# Reading a nanobody interface, mutation by mutation

The starting design is a 121-residue nanobody that sits against a helix of its target, an NAD-dependent epimerase/dehydratase family protein from Microbacteriaceae.

Target: MHPQDPYALSKAFGEQLMDAAVRRSDIRVISLRPSTVHNDDNYASNLGKQVRDASVLTANLWSYIDADDLADAIVLSVASDLPGHEVFYIAAADNAGGHDFAAELRRHYGDAIELRAIERVDSSGISTAKARRLLGWEPKRSWRDHLDADGNALPR

Starting nanobody: QVQLVESGGGLVQAGGSLRLSCAASGFTGIRLVTHWYRQAPGKEREWVAAIIARSGSAHYADSVKGRFTISRDNAKNTVYLQMNSLKPEDTAVYYCNVKVLSSSGRVYSYWGQGTQVTVSS

Here is the predicted structure of the unmutated complex.
């Protein structure tokens, strides 16, 4: 039993169409929802401000993913025999900038925000536990491999 | 204009070898992963192997592990599939697929037109 077209990041956008296809056939689908993707060439230009200033709030709440970690997830997804349609969030463990996630959300949104337990102070705020459990995938890379504490590019 | 061109297919006797090539041109982004897939007549398309462009890490389906080797030449923008100890069950059209990260942060998927591999008894 082999998937017909089980893996496409370009198809994460069409997850509802994939649900319908799975229900009508034996097609297996894995949808990856990556956070903002960064590589060696764009960490400093894209993230430098966020490292320097936690008041720069992004729509994705500082979440990101390294391009090499995303490539790992793509390969694990293609090699997988998971049945049906599964959706996985693909994000780094830390946030871009290393900010105190709970404190900064409270500062931006006040007391109206209820926060669940967070495993680390600089959390991305995105759980990837499902990907770890079902794909064997976990993030291994960080903006800290590319930028110093001032948001400037490290030597390559 | 993105183009993927597979080559190296042909007719070979069981136990023989072939080397497939997937030459890529016209990309305006970063190649993340190149895959090989195959499809036999009347069968579903099957993933065969993948190589991560930056690290060179190679991955294989169980059905080909130990017999097939995926490799790359980044200077030529080409990915290879060395197929040894071929079996009649390996008969299929072989397709390459490239995942490319665009400057906008989107991942695009590109397919070649395929190359036929036929393994006779």
């Amino acid at each position: 039993m082999h998937p017909q077209d089980p893996y496409a990041l370009s198809k994460a956008f069409g997850e509802q169409l994939m649900d319908a296809a799975v229900r009508r056939s034996d097609i297996r689908v894995i949808s990856l929802r990556p956070s903002t993707v960064h590589n060696d060439d764009n960490y400093a230009s894209n993230l430098g401000k966020q490292v320097r200033d936690a008041s720069v709030l992004t729509a994705n709440l500082w979440s990101y993913i390294d391009a090499d970690d995303l490539a790992d997830a793509i390969v694990l997804s293609v090699a997988s025999d998971l049945p049906g349609h599964e959706v996985f969030y693909i994000a780094a463990a830390d946030n871009a900038g290393g900010h105190d996630f709970a404190a900064e959300l409270r500062r931006h949104y006040g007391d109206a925000i209820e926060l669940r337990a967070i495993e680390r102070v600089d959390s991305s705020g995105i759980s990837t536990a499902k990907a770890r459990r079902l794909l064997g995938w976990e993030p291994k890379r960080s903006w800290r491999d590319h930028l110093d504490a001032d948001g400037n590019a490290l030597p390559r | 204009q993105v183009q993927l061109v597979e080559s190296g297919g042909g007719l070979v006797q069981a136990g023989g070898s072939l080397r497939l090539s997937c030459a890529a041109s016209g990309f305006t982004g970063i190649r993340l992963v190149t895959h090989w897939y195959r499809q036999a007549p009347g069968k579903e398309r099957e993933w065969v192997a993948a190589i991560i462009a930056r690290s060179g890490s190679a991955h294989y389906a169980d059905s080909v592990k130990g017999r097939f080797t995926i490799s790359r030449d980044n200077a030529k923008n080409t990915v290879y599939l060395q197929m040894n100890s071929l079996k009649p069950e390996d008969t299929a059209v072989y397709y390459c697929n490239v995942k490319v990260l665009s400057s906008s942060g989107r991942v695009y998927s590109y397919w070649g037109q395929g190359t036929q591999v036929t393994v006779s008894s």

Nanobody residues Val33, His35, Trp47, Ala50, Ile52, His59 and Lys99 cover the helix's hydrophobic face: target Ala71, Ile74, Val75, Val78 and Ala79. Numbering is sequential along each chain, not an antibody scheme.

All structures and binding outcomes here are computed, not measured. Each variant is made from the best design so far, called the template. Mutated residues are always the nanobody's, and their contact partners the target's.

## I30V+R54L

Ile30 in CDR1 touches target Asn39, and Arg54 in CDR2 forms salt bridges with Asp40 and Asp68. Does I30V+R54L raise, lower or preserve predicted binding?

Result: It roughly preserves it, and the template stays. Neither new residue makes steady contact, but the nanobody docks differently, obscuring each mutation's effect.

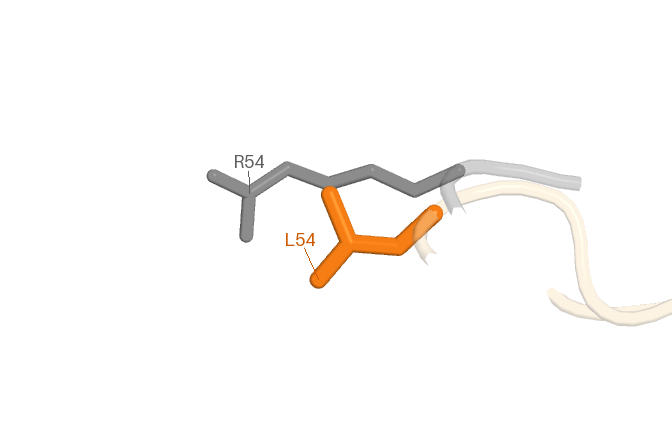
R54L (old side chain gray, new orange), with the old binder overlaid on the new pose and no target residue (otherwise blue) close enough to draw. These views use one predicted model apiece and draw its polar contacts as dashes; the text goes by what most predictions agree on, which may be fewer bonds.

## H35M+V107L

His35 in CDR1 rests on target Val78, while Val107 in CDR3 grazes Leu70. Would H35M+V107L be worth keeping?

Result: Yes, predicted binding improves, and this becomes the template. Met35 keeps Val78 and Leu107 reaches Ile74. Both plausibly suit the hydrophobic helix, though neither is tested alone.

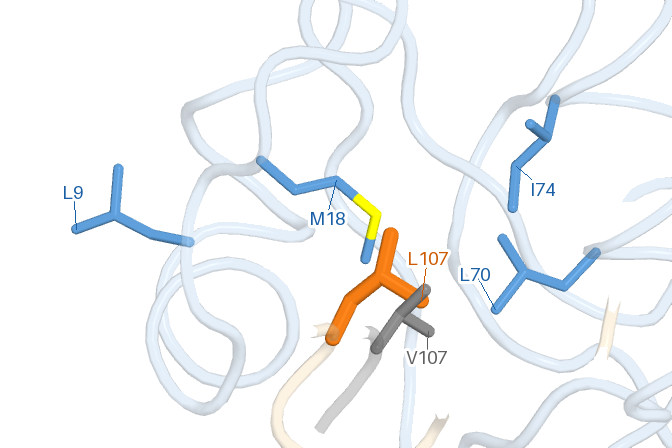
V107L with target Leu9, Met18, Leu70 and Ile74.

## R54Y+R106S

Arg54 pairs with target Asp40 and Asp68, and Arg106 in CDR3 brushes Gln16. Does R54Y+R106S reduce predicted affinity?

Result: No, it is about level, so the template stands. In a shifted pose, Tyr54 hydrogen-bonds to Asn39 and Asp41, perhaps offsetting the lost salt bridges. Ser106 has no lasting partner.

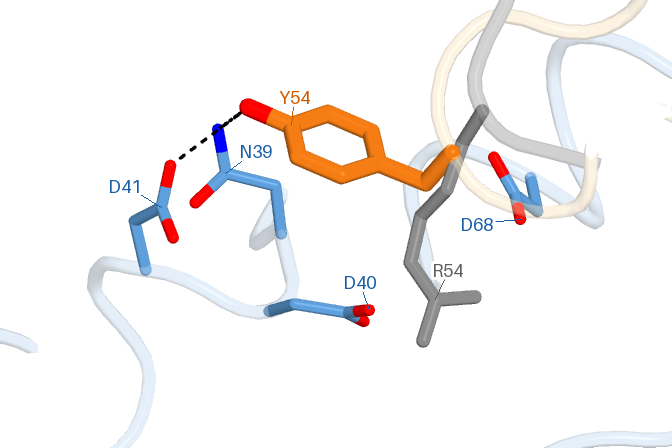
R54Y with target Asn39, Asp40, Asp41 and Asp68.

## L32Y+M35R+R54H

Leu32 in CDR1 skims the target helix, Met35 meets Val78, and Arg54 bridges to both aspartates. Which is predicted to bind more strongly, this variant or the template?

Result: The template. The variant docks differently: Tyr32 covers Val75, Val78 and Ala79, Arg35 hydrogen-bonds to target backbone, and His54 disengages. A charge at 35 may suit the hydrophobic face poorly.

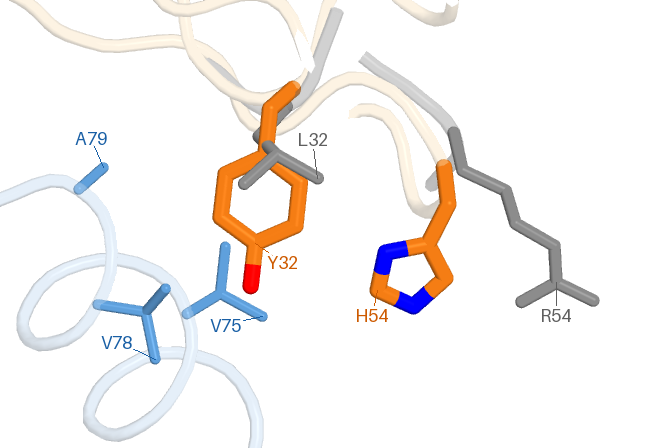
L32Y and R54H, old binder overlaid on the new pose, with target Val75, Val78 and Ala79.

## A50R+I52D+L101F

In CDR2, Ala50 touches target Val75, and Ile52 touches Ala71, Asp72 and Val75. Leu101 in CDR3 meets Val37. Is it correct that this variant outperforms the template?

Result: Incorrect; predicted binding is far worse. No reliable pose emerges, so contacts cannot explain why. Placing charges against hydrophobic residues, with Asp52 near target Asp72, is a plausible cause.

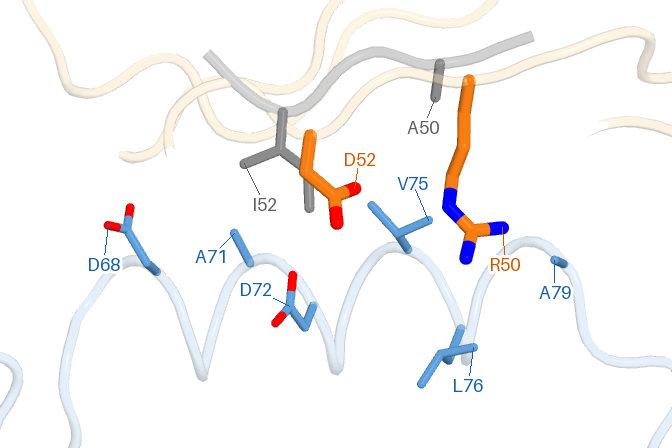
A50R and I52D with target Ala71, Asp72, Val75 and neighbors.

## R54K+L101V+L107Y

Arg54 engages target Asp40 and Asp68, Leu101 touches Val37, and Leu107 touches Ile74. Does R54K+L101V+L107Y outperform the template?

Result: Yes, it is predicted to bind better and becomes the template. The pose shifts, with Lys54 keeping the Asp40 salt bridge and Val101 keeping Val37. Tyr107 spreads across Gln16, Met18, Pro34, Val37 and Leu70. Its broad ring may fill this patch well, but the three mutations share the credit.

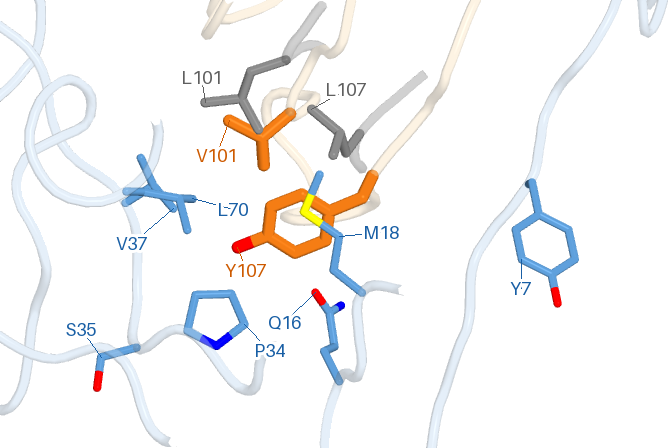
L107Y and L101V with target Gln16, Met18, Pro34, Val37 and Leu70.

## G105S+Y108I+S109G

In CDR3, Gly105 grazes target Gln16, Tyr108 has no steady partner, and Ser109 brushes Asp5. Do these mutations raise, lower or preserve predicted binding?

Result: They preserve it, and the template stays. Ser105 hydrogen-bonds to Lys11, while Ile108 and Gly109 sit free. The shifted pose loses contacts with target Asp68, possibly cancelling the gain.

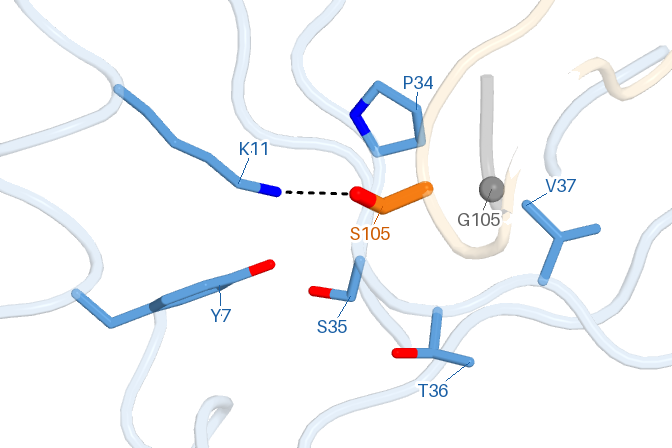
G105S, old binder overlaid on the new pose, with target Lys11, Ser35 and neighbors.

## K54V+Y107V

Lys54 pairs with target Asp40, and Tyr107 covers the patch around Met18. Would K54V+Y107V be worth keeping?

Result: No, predicted binding declines. Val54 touches only Asp68. Val107 retains Gln16 and Met18 but loses Pro34, Val37 and Leu70, suggesting that valine is too small, though both mutations could contribute.

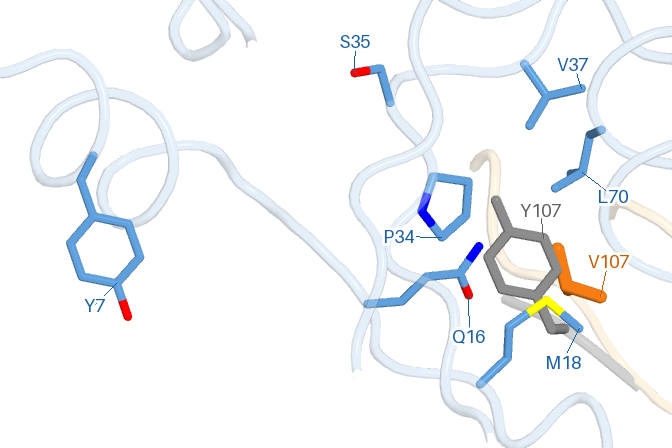
Y107V with target Gln16, Met18, Pro34, Val37 and Leu70.

## I30P+R106L

Ile30 leans on target Asn39, and Arg106 just reaches Gln16. Does I30P+R106L reduce predicted affinity?

Result: Yes, it does. Pro30 only grazes Asn39 and Asp41, while Leu106 remains marginal. Proline may reshape CDR1, which would fit the shifted pose.

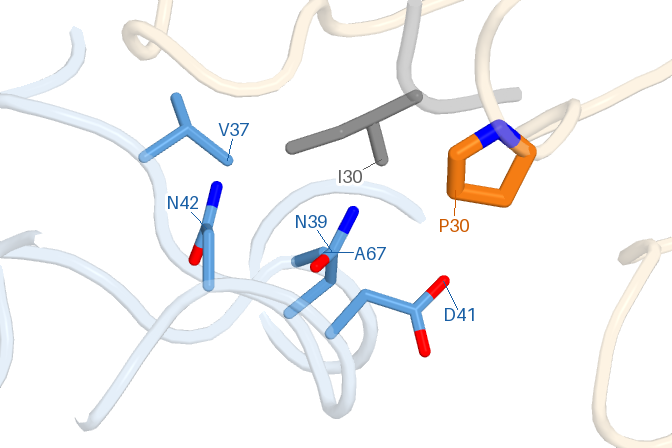
I30P with target Asn39, Asp41 and neighbors.

## I30L+A50I+Y107R

Ile30 touches target Asn39, Ala50 now skims Val75, and Tyr107 fills the Met18 patch. Which has the stronger predicted binding, this variant or the template?

Result: The template. In a different pose, Leu30 disengages, Ile50 meets Leu76, and Arg107 pairs with Asp81 near the like-charged Arg28. Arginine may be a poor match for the largely hydrophobic patch that tyrosine covers.

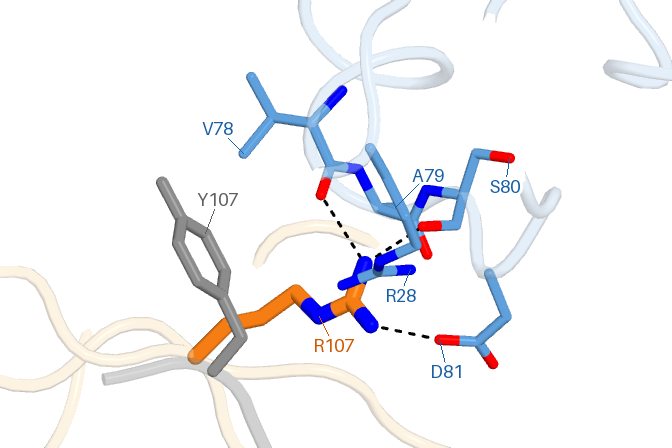
Y107R, old binder overlaid on the new pose, with target Arg28, Ala79 and Asp81.

## K54R+G105Y

Lys54 contacts target Asp40 and Asp68, and Gly105 lightly touches Gln16. Is it correct that K54R+G105Y outperforms the template?

Result: Incorrect; predicted binding is on par, and the template remains. Arg54 reproduces lysine's contacts, as expected of a similar positive side chain. Tyr105 reaches Thr36 without evident benefit.

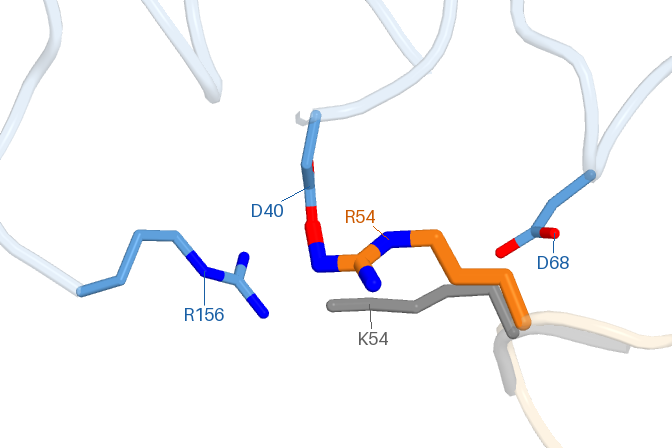
K54R with target Asp40, Asp68 and Arg156.

## V33I+S55A+Y108S

Val33 in CDR1 touches target Ile74, Ser55 in CDR2 makes a backbone hydrogen bond to Asp68, and Tyr108 sits free. Does this variant outperform the template?

Result: No, they are predicted to perform alike, so the template stays. Ile33 adds Ala71, Ala55 loses the hydrogen bond, and Ser108 remains free. Small gains and losses may balance.

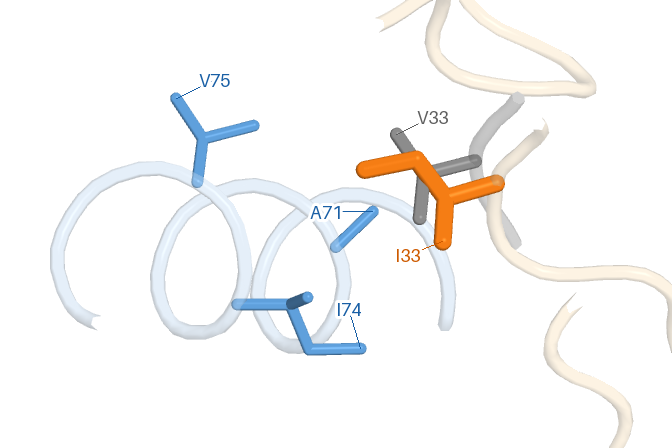
V33I with target Ala71, Ile74 and Val75.

## L32Q+V33I+S109V

Leu32 now nestles against target Ala67, Leu70 and Ile74. Val33 meets Ile74, and Ser109 grazes Asp5. Do these mutations raise, lower or preserve predicted binding?

Result: They lower it. The pose shifts and Ile33 again adds Ala71, but Gln32 and Val109 hold no steady contact. With V33I tolerated earlier, polar glutamine at a hydrophobic site is the likeliest cause.

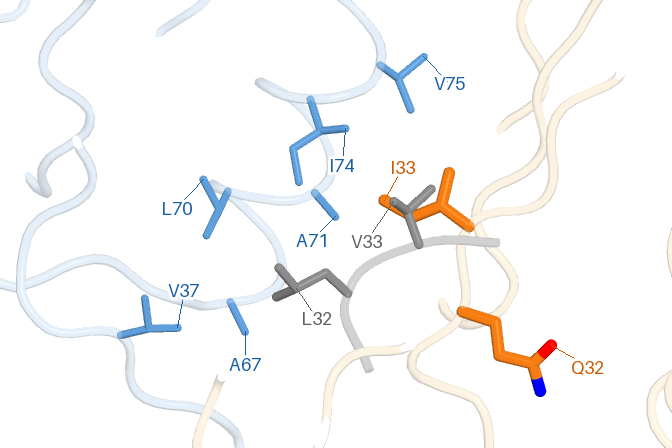
V33I and L32Q with target Ala67, Leu70, Ala71 and Ile74.

## K54V+S55G

Lys54 forms a salt bridge with target Asp40, and Ser55 bonds to Asp68. Would K54V+S55G be worth keeping?

Result: Not especially; predicted binding hardly changes, and the template stands. Gly55 keeps the backbone hydrogen bond, while Val54 merely brushes the aspartates. The salt bridge looks dispensable, which points to position 107 in the decline of K54V+Y107V.

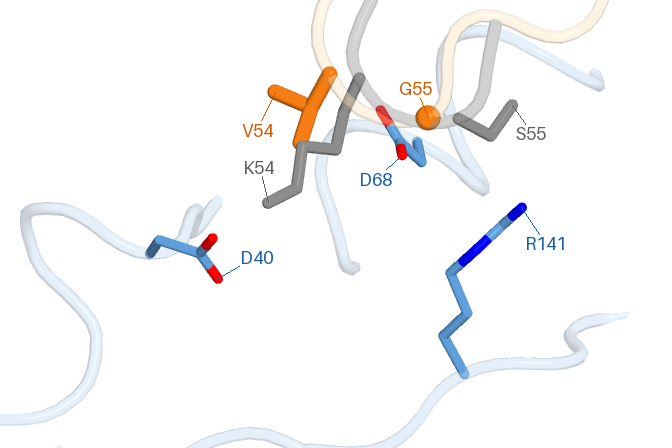
K54V and S55G with target Asp40, Asp68 and Arg141.

## G105S+Y108F

Gly105 skims target Gln16, and Tyr108 lacks a stable partner. Does G105S+Y108F reduce predicted affinity?

Result: No, it stays about the same, and the template is kept. Neither new residue holds a contact, so both positions appear peripheral.

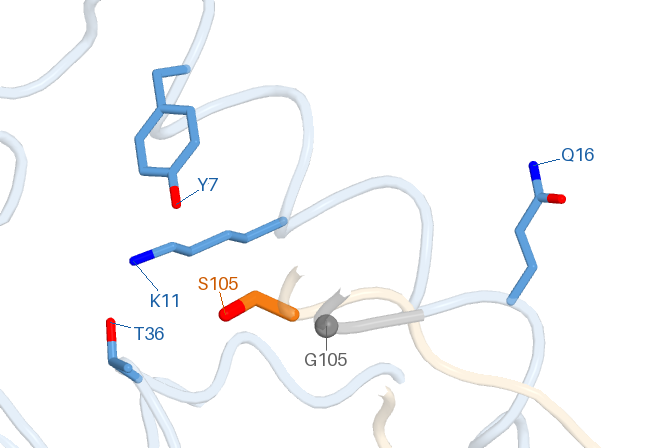
G105S with target Tyr7, Lys11, Gln16 and Thr36.

## M35W+Y110S

Met35 rests on target Val78, while Tyr110 in CDR3 makes no steady contact. Which is predicted to bind more strongly, M35W+Y110S or the template?

Result: The template, by far. The pose shifts, Trp35 meets Leu76 instead, and Ser110 stays unengaged. Tryptophan may be too bulky, though losing Tyr110 could also unsettle CDR3.

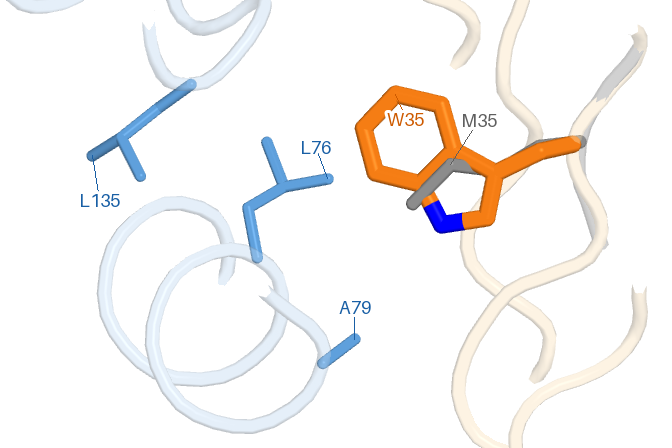
M35W, old binder overlaid on the new pose, with target Leu76, Ala79 and Leu135.

## I30G+S109N

Ile30 lies against target Asn39, and Ser109 brushes Asp5. Is it correct that I30G+S109N outperforms the template?

Result: Incorrect; it is predicted to underperform. In a shifted pose, Gly30 scarcely reaches Asn39 and Asn109 sits free. Glycine removes packing and may loosen CDR1.

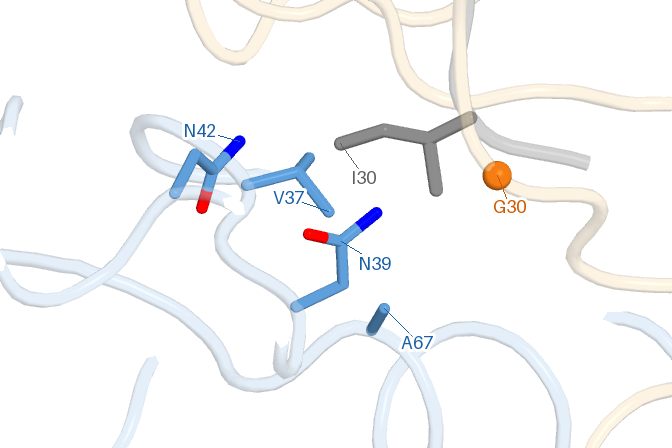
I30G with target Val37, Asn39, Asn42 and Ala67.

## L32Q+I52V

Leu32 contacts target Ala67, Leu70 and Ile74, and Ile52 contacts Asp68, Ala71 and Asp72. Does L32Q+I52V outperform the template?

Result: No, predicted binding is far weaker. Gln32 keeps only Ala67 and Val52 only Ala71. As the pose shifts, nanobody Tyr107 loses Pro34, Val37 and Leu70. Thinner packing on the helix seems to disturb the neighboring patch too.

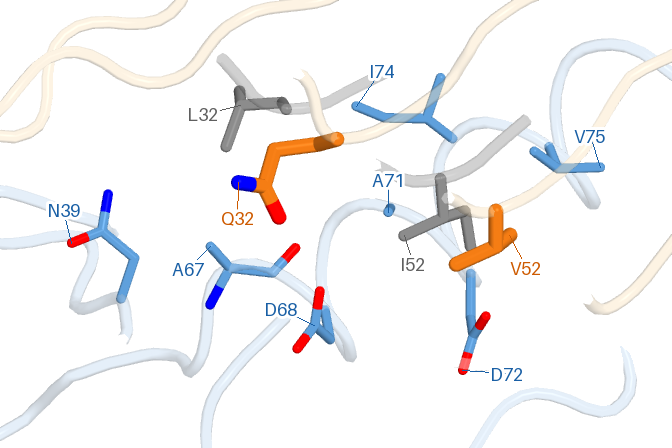
L32Q and I52V with target Ala67, Asp68, Ala71, Asp72 and Ile74.

## The final design

The best design carries H35M+R54K+L101V+V107Y relative to the start. Its predicted binding is far better, and its interface is modelled with moderate confidence.

Final nanobody: QVQLVESGGGLVQAGGSLRLSCAASGFTGIRLVTMWYRQAPGKEREWVAAIIAKSGSAHYADSVKGRFTISRDNAKNTVYLQMNSLKPEDTAVYYCNVKVVSSSGRYYSYWGQGTQVTVSS

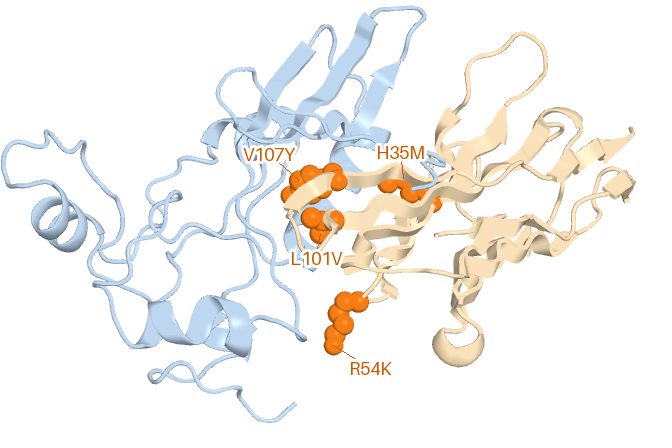
The final complex, target pale blue and nanobody pale orange, with mutated side chains as orange spheres.

## What this target wants

The predictions favor hydrophobic coverage of the target helix from Ala67 to Ala79. On the nanobody, that means leucine at 32, valine or isoleucine at 33, flexible methionine at 35 and isoleucine at 52, beside the unchanged Trp47. They also favor tyrosine at 107 for the patch around target Met18, and a beta-branched side chain such as isoleucine at 30.

Nanobody positions 54, 55, 105 and 108 tolerate variety, and the salt bridge at 54 appears optional. Because every variant combines mutations, these preferences are inferences. They suggest avoiding charges at 35, 50 and 52, great bulk at 35, glutamine at 32, proline or glycine at 30, and small or charged residues at 107.